The binder covered a surface formed by strands and adjoining loops of a bacterial DUF861 domain-containing protein, where acidic and basic side chains lay among exposed aromatic ones. The binder was a 118-residue nanobody that made contact mainly through CDR2, CDR3 and a few framework residues.

Target sequence: MTNLLPHPAPCTATIDAFRPKATSITGNDQTEASVSLWEDADDSASTGIWECTPGRFTTFRENSTETCFILAGRVTLHSDNGEKHTFAAGDMFTLPMGWRGSWEVHETVRKVYFIAKGNSAA

Starting nanobody: EVKLVESGGGLVQPGGSLRLSCAASGFTFTNFLMGWYRQTPGKQRDLVADIYSGGYINYGDSVKGRFTISRDNTKNTVYLQMNSLKPEDTAVYYCAALHVNRDHDDYWGQGTQVTVSS

Backbone model:
């Protein structure tokens, strides 16, 4: 029997075990942490809460799309094509499959994310 | 059981070369961003280079043009060719596997020492 999975109070949920942000390009003091709330059995989709401290790190959505809802903090997304956009609490955005760029975290950012494999998984 | 086993470290004189290898097992290799990181005592690990399953590569600024990362998805192995080595490259080098679809689902090797000294 498949049940609803509630995830209450994501803005204040405890996140700990911060670790260095492995893809950081601005220094060894940028850290991240997350809580996985749900994962598909075939590793095709996941939902969670994530935090990251100030700094800049690279990301490439090689085979997945990520939608982010920002709960706190402030971040600028820099696309490799030169476009940039700044987001803060209450903002939402999608990084479609194939997007490449970096995240410039200005104030510790918390997000809820949903990640799914791209359309090639028909 | 997940395993990342680094090899190829050692002592080399400035200007020399080394090739590091990392053999991976226990996970679906193509779901992971593979990378080399290095750490000196008292500091956090720094990115040296990483490589996505389709071949997209990032390098740290201090190694760009001198180091080359590659991966063989049929052998589940990632490599780091290090040329024109400098004393500043002295560190423990770690292989890492970062899951591309899940945050904080990462694995790390035990590290291999590289020492560049005359």
């Amino acid at each position: 029997m498949t049940n609803l999975l509630p995830h209450p109070a994501p803005c204040t949920a405890t996140i700990d075990a911060f670790r260095p942000k492995a893809t950081s390009i601005t220094g060894n003091d940028q850290t991240e942490a997350s809580v996985s709330l749900w994962e598909d059995a075939d590793d095709s989709a996941s939902t969670g809460i994530w935090e990251c401290t100030p700094g800049r790190f690279t990301t490439f959505r090689e085979n997945s799309t990520e939608t982010c809802f920002i709960l706190a903090g402030r971040v600028t997304l820099h696309s490799d094509n030169g476009e940039k956009h700044t987001f803060a609490a209450g903002d939402m955005f999608t990084l479609p499959m194939g997007w490449r760029g970096s995240w410039e975290v200005h104030e510790t950012v918390r997000k809820v994310y949903f990640i799914a494999k791209g359309n090639s998984a028909a | 059981e997940v395993k990342l086993v680094e090899s190829g470290g050692g002592l080399v004189q400035p200007g020399g070369s080394l090739r590091l290898s990392c053999a991976a097992s226990g996970f679906t290799f193509t779901n992971f961003l593979m990378g080399w990181y290095r750490q000196t005592p008292g500091k956090q690990r720094d990115l040296v280079a990483d490589i996505y399953s389709g071949g997209y590569i990032n390098y740290g600024d201090s190694v760009k043009g001198r180091f080359t990362i590659s991966r063989d998805n049929t052998k589940n192995t990632v490599y780091l060719q290090m040329n024109s080595l400098k004393p500043e490259d002295t560190a423990v080098y770690y292989c890492a596997a970062l899951h591309v679809n899940r945050d904080h689902d990462d694995y790390w090797g035990q590290g291999t020492q590289v020492t560049v000294s005359s």

All structures and effects on binding described here were computed, not measured. Numbering is sequential along each chain and follows no antibody scheme. Each round began from the parent, the best design so far, and changes were carried forward only where stated.

## Round 1: positions 56 and 58

Changing Y to K at position 56 and N to L at position 58 gave far weaker computed binding. In CDR2, Y56 had rested against target F60 and R100 and hydrogen-bonded to target D80, while N58 had only grazed the surface. The variant could not be placed reliably, so neither change could be singled out.

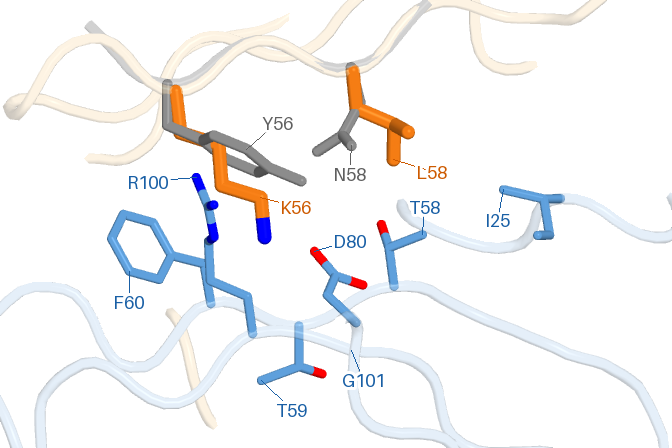
Y to K at 56 and N to L at 58, overlaid on the parent's pose near target F60, D80 and R100, with old side chains gray, new ones orange and target residues blue. Each close-up shows one of several predicted models, with close polar atoms joined by dashes; the text goes by what most predictions agree on, which may be fewer bonds.

## Round 2: positions 33 and 102

According to the model, L to I at position 33 with R to G at position 102 greatly decreased binding. L33 in CDR1 had made little contact, whereas R102 in CDR3 had formed salt bridges with target E39 and D43. Losing these was a plausible cause, but no dependable complex emerged to check it.

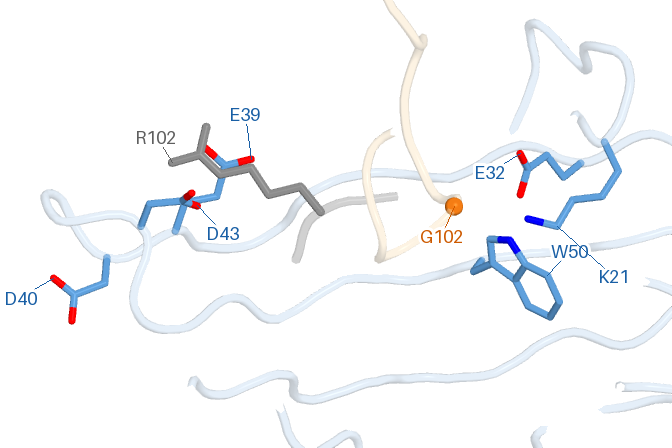
R to G at 102, overlaid on the parent's pose near target E39 and D43.

## Round 3: position 103

The variant with D to P at position 103 behaved as an improved binder in the prediction and became the parent. D103 in CDR3 had lain against target W50, close to the like charge of target E66. Proline packed against target Y113 and hydrogen-bonded through its backbone to target R19, while binder N101 gained a bond to target R61. Relief of repulsion and a stiffer loop may both have helped.

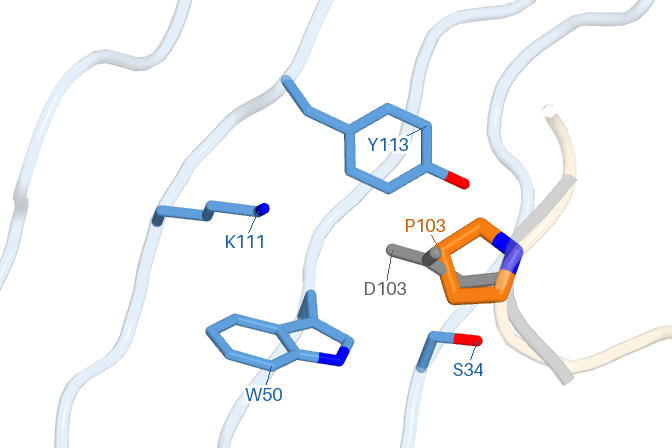
D to P at 103, with target W50 and Y113.

## Round 4: positions 52 and 56

Applied to the parent, Y to F at position 52 and Y to P at position 56 strongly disfavored predicted binding. Y52 had packed against target F60 and E62 and hydrogen-bonded to the F60 backbone. Phenylalanine lacks the hydroxyl for that bond, and proline removed the other ring lying on target F60. With no trustworthy structure, either loss could have mattered.

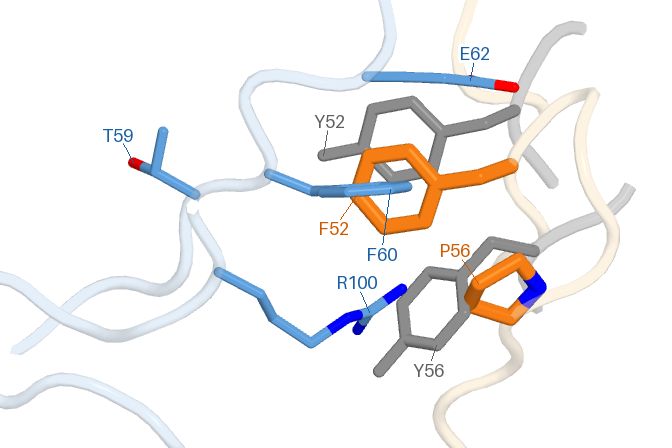
Y to F at 52 and Y to P at 56, with target F60, E62 and R100.

## Round 5: positions 104 and 106

A variant was built with H to V at position 104 and D to E at position 106. It was the stronger predicted binder, and both changes were kept. H104 had touched target S36, whereas valine lay along target E32, A33 and S34, and binder P103 gained a backbone bond to S34. Position 106 lost its salt bridge to target R19 and approached the like charge of target E32. A better fit along the strand may have outweighed that cost, although the changes were not separated.

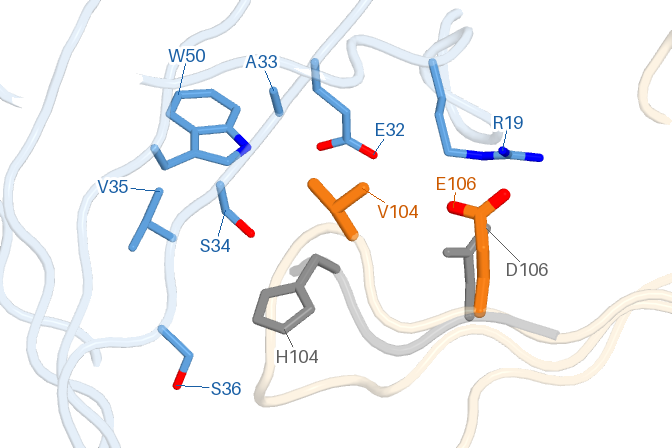
H to V at 104 and D to E at 106, with target R19, E32, A33 and S34.

## Round 6: position 104

Computed binding was essentially unaltered by V to G at position 104, so valine stayed. Glycine gave up the strand packing, and binder P103 lost contact with target W50. A new backbone hydrogen bond to target R19 possibly compensated.

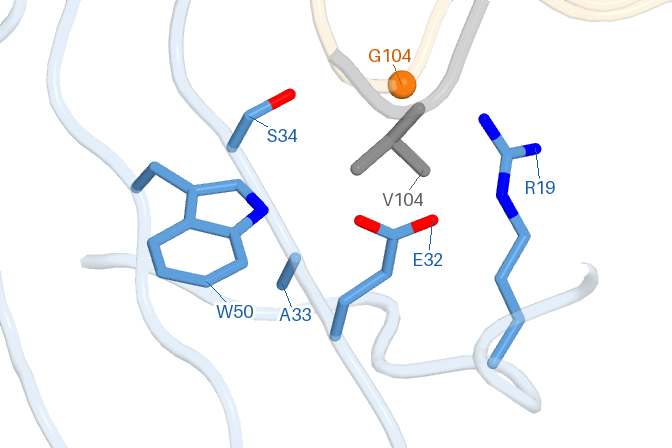
V to G at 104, with target R19, S34 and W50.

## Round 7: positions 100 and 102

In the model, V to R at position 100 with R to Y at position 102 sharply decreased binding. The new arginine kept valine's backbone bond to target R61 and added a salt bridge to target E62. Tyrosine, however, lost the bridges to target E39 and D43 and only brushed target S46. A charge pair elsewhere apparently could not replace them.

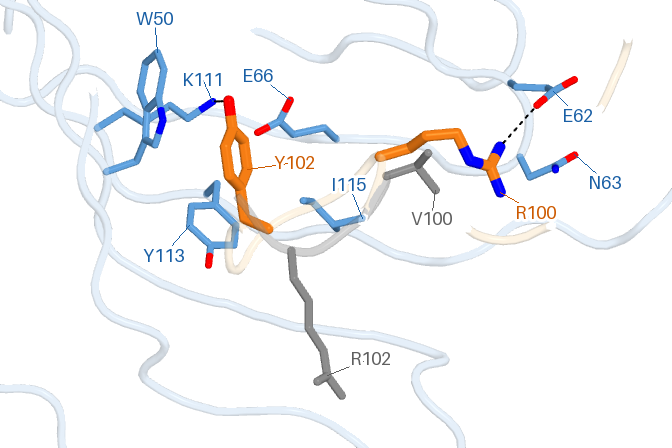
V to R at 100 and R to Y at 102, with target W50, E62 and Y113.

## Round 8: position 99

With H to T at position 99, the nanobody was modelled as a severely compromised binder. H99 had only lightly touched target D43, and threonine made no lasting contact. Binder N101 also lost its contacts with target R61 and I115, and binder N31 its bond to target D43, suggesting that histidine helped position its neighbors.

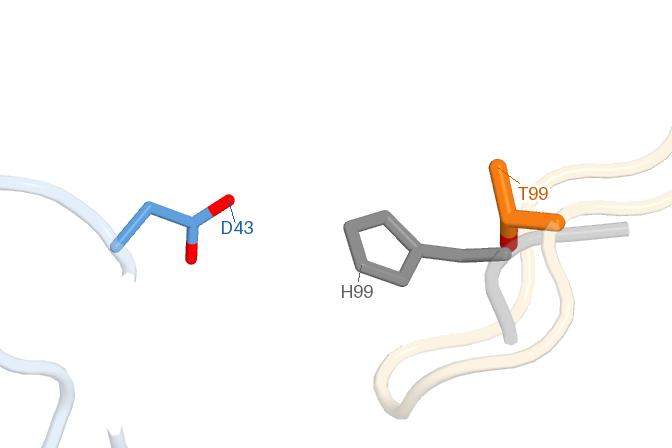
H to T at 99, with target D43.

## Round 9: positions 52 and 102

Introducing Y to L at position 52 and R to K at position 102 disfavored predicted binding. Lysine preserved the salt bridges to target E39 and D43. Leucine still packed against target F60 and E62 but lost the hydrogen bond to F60, and binder S53 lost its backbone bond to target E62. The contacts pointed toward CDR2 without ruling out a cost from lysine.

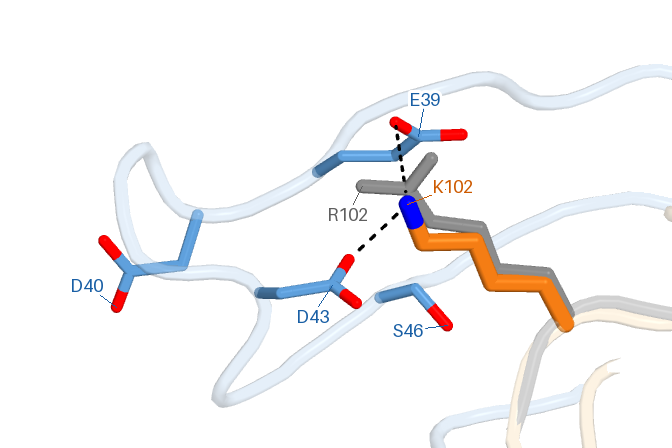
R to K at 102, with target E39 and D43.

## Round 10: positions 50 and 102

The variant combining D to S at position 50 with R to A at position 102 was a weaker predicted binder than the parent. Binder D50 had scarcely reached target T23, and neither new residue held a contact. The missing salt bridges to target E39 and D43 again offered a likely explanation, though not an isolated one.

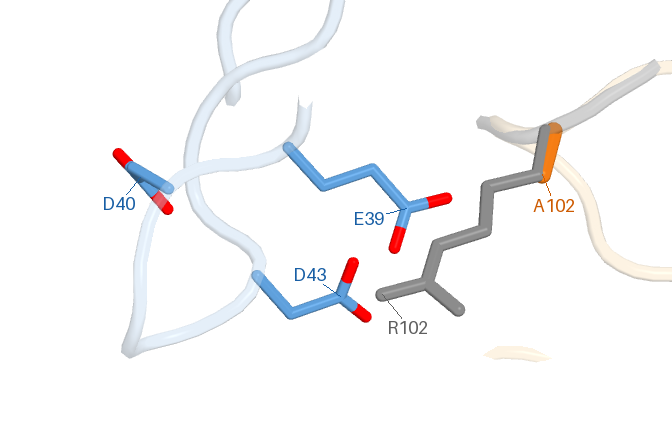
R to A at 102, with target E39, D40 and D43.

## Round 11: positions 52 and 56

For Y to I at position 52 with Y to F at position 56, computed binding was far weaker. The tyrosines had hydrogen-bonded to the target's F60 backbone and R100, respectively, and both replacements lacked a hydroxyl. The binding arrangement became uncertain, suggesting that hydrophobic bulk alone was insufficient here.

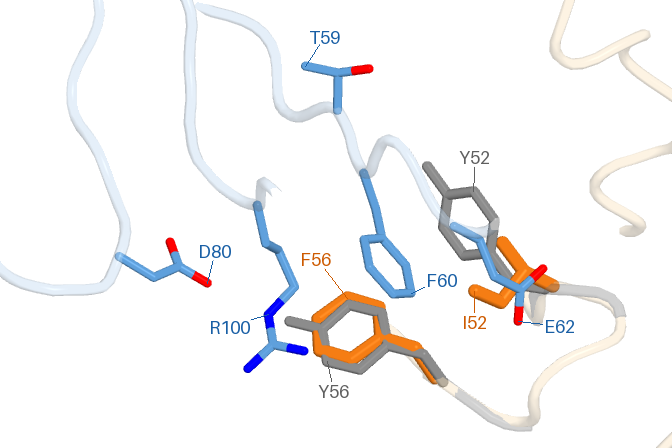
Y to I at 52 and Y to F at 56, overlaid on the parent's pose near target F60, E62 and R100.

## Round 12: position 106

The model indicated that E to Y at position 106 decreased binding. Tyrosine removed the like charge near target E32, leaned on target R19 and bonded to the backbone of target P20. Binder Y56 lost its bond to target R100, but the contacts did not clearly explain the result.

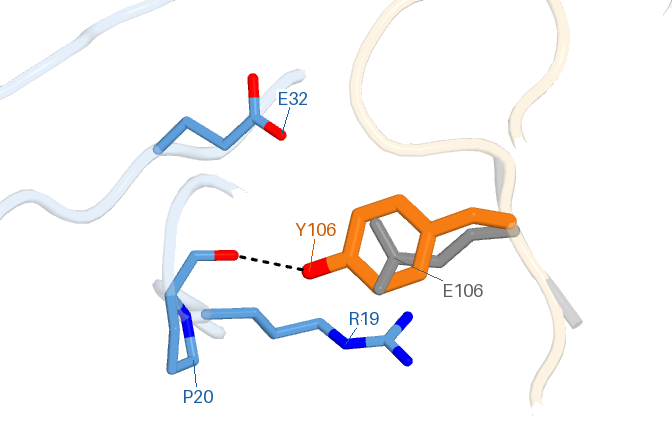
E to Y at 106, with target R19, P20 and E32.

## Round 13: positions 104 and 105

The variant with V to G at position 104 and D to L at position 105 behaved much like the parent in the prediction and was not kept. Glycine again traded strand packing for a backbone bond to target R19. Neither residue at 105 engaged the target consistently.

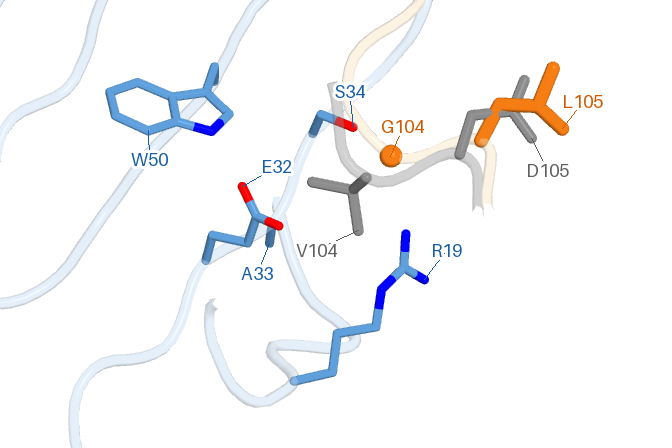
V to G at 104 and D to L at 105, with target R19, E32 and S34.

## Round 14: positions 101 and 105

Applied together, N to D at position 101 and D to L at position 105 favored predicted binding, and both were carried forward. Like asparagine, D101 bonded to target S64 and packed against target I115. It gave up a backbone bond to target S46 but added salt bridges to target R61 and K117. L105 had no stable contact and had seemed neutral in round 13, so charge pairing was the likelier reason, although D101 was never tested alone.

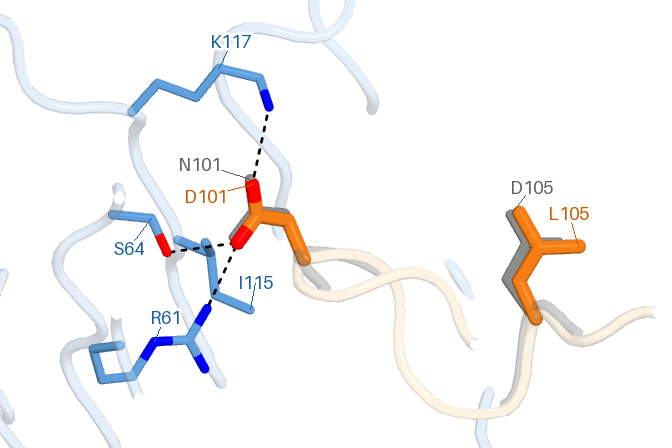
N to D at 101 and D to L at 105, with target R61, S64, I115 and K117.

## Round 15: position 99

H to A at position 99 was built into the new parent and made it a weaker predicted binder. Histidine's hydrogen bond to target D43 disappeared, as did the contacts of binder D101 with target R61, S64 and I115. As with threonine, the spread to position 101 implied a supporting role for histidine.

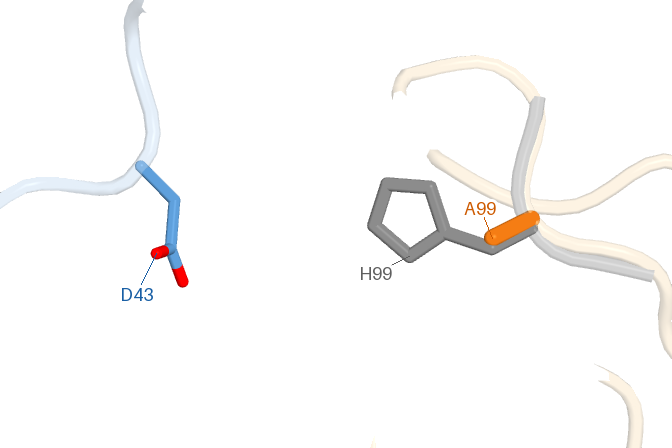
H to A at 99, with target D43.

## Round 16: positions 56 and 100

Changing Y to R at position 56 and V to F at position 100 gave weaker computed binding. Arginine still lay against target F60 and R100, but replaced a hydrogen bond to the latter with a close like charge. Phenylalanine lost valine's backbone bond to target R61. Either could have contributed.

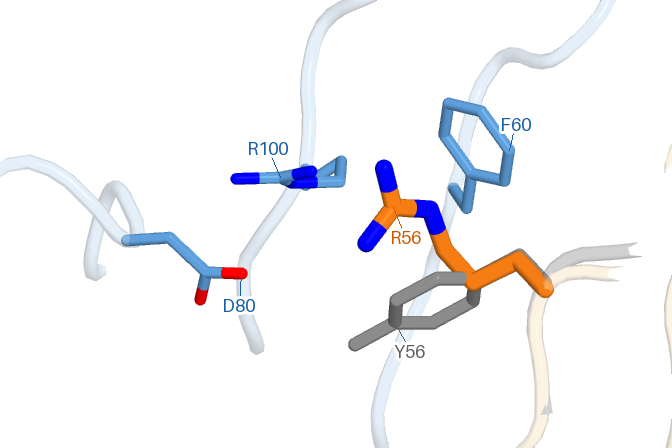
Y to R at 56, with target F60, D80 and R100.

## What the target wanted from a binder

The best design came from round 14 and was predicted to bind far better than the start. Its changes, D101, P103, V104, L105 and E106, all lay in CDR3, and its interface was modelled with confidence.

Final nanobody: EVKLVESGGGLVQPGGSLRLSCAASGFTFTNFLMGWYRQTPGKQRDLVADIYSGGYINYGDSVKGRFTISRDNTKNTVYLQMNSLKPEDTAVYYCAALHVDRPVLEYWGQGTQVTVSS

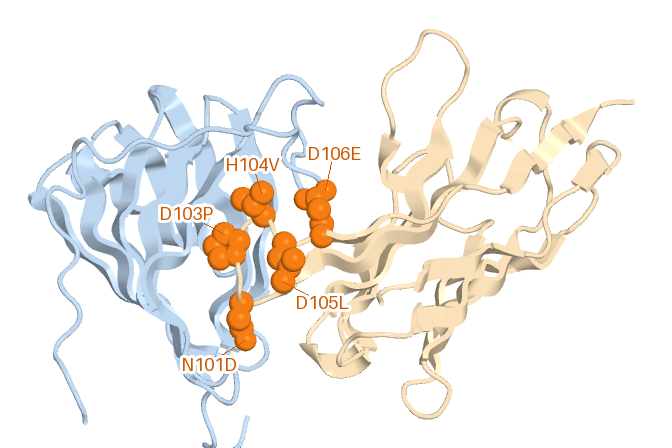
The final complex, with the target pale blue, the binder pale orange and side chains that differ from the start as orange spheres.

The predictions favored a CDR3 matched to the local charges: an acid at 101 facing target R61 and K117, and arginine at 102 facing target E39 and D43. They also favored histidine at 99, apparently as a support, and proline at 103 against target W50 and Y113. Position 104 accepted valine or glycine, and 105 aspartate or leucine. In CDR2, they favored tyrosines at 52 and 56, which combined packing around target F60 with hydrogen bonds, though these were only ever changed alongside another residue. Framework contacts with target A22 and N28 went untested.

The predictions argued against replacing those tyrosines, shrinking H99, removing the positive charge at 102, or placing aspartate at 103 or tyrosine at 106.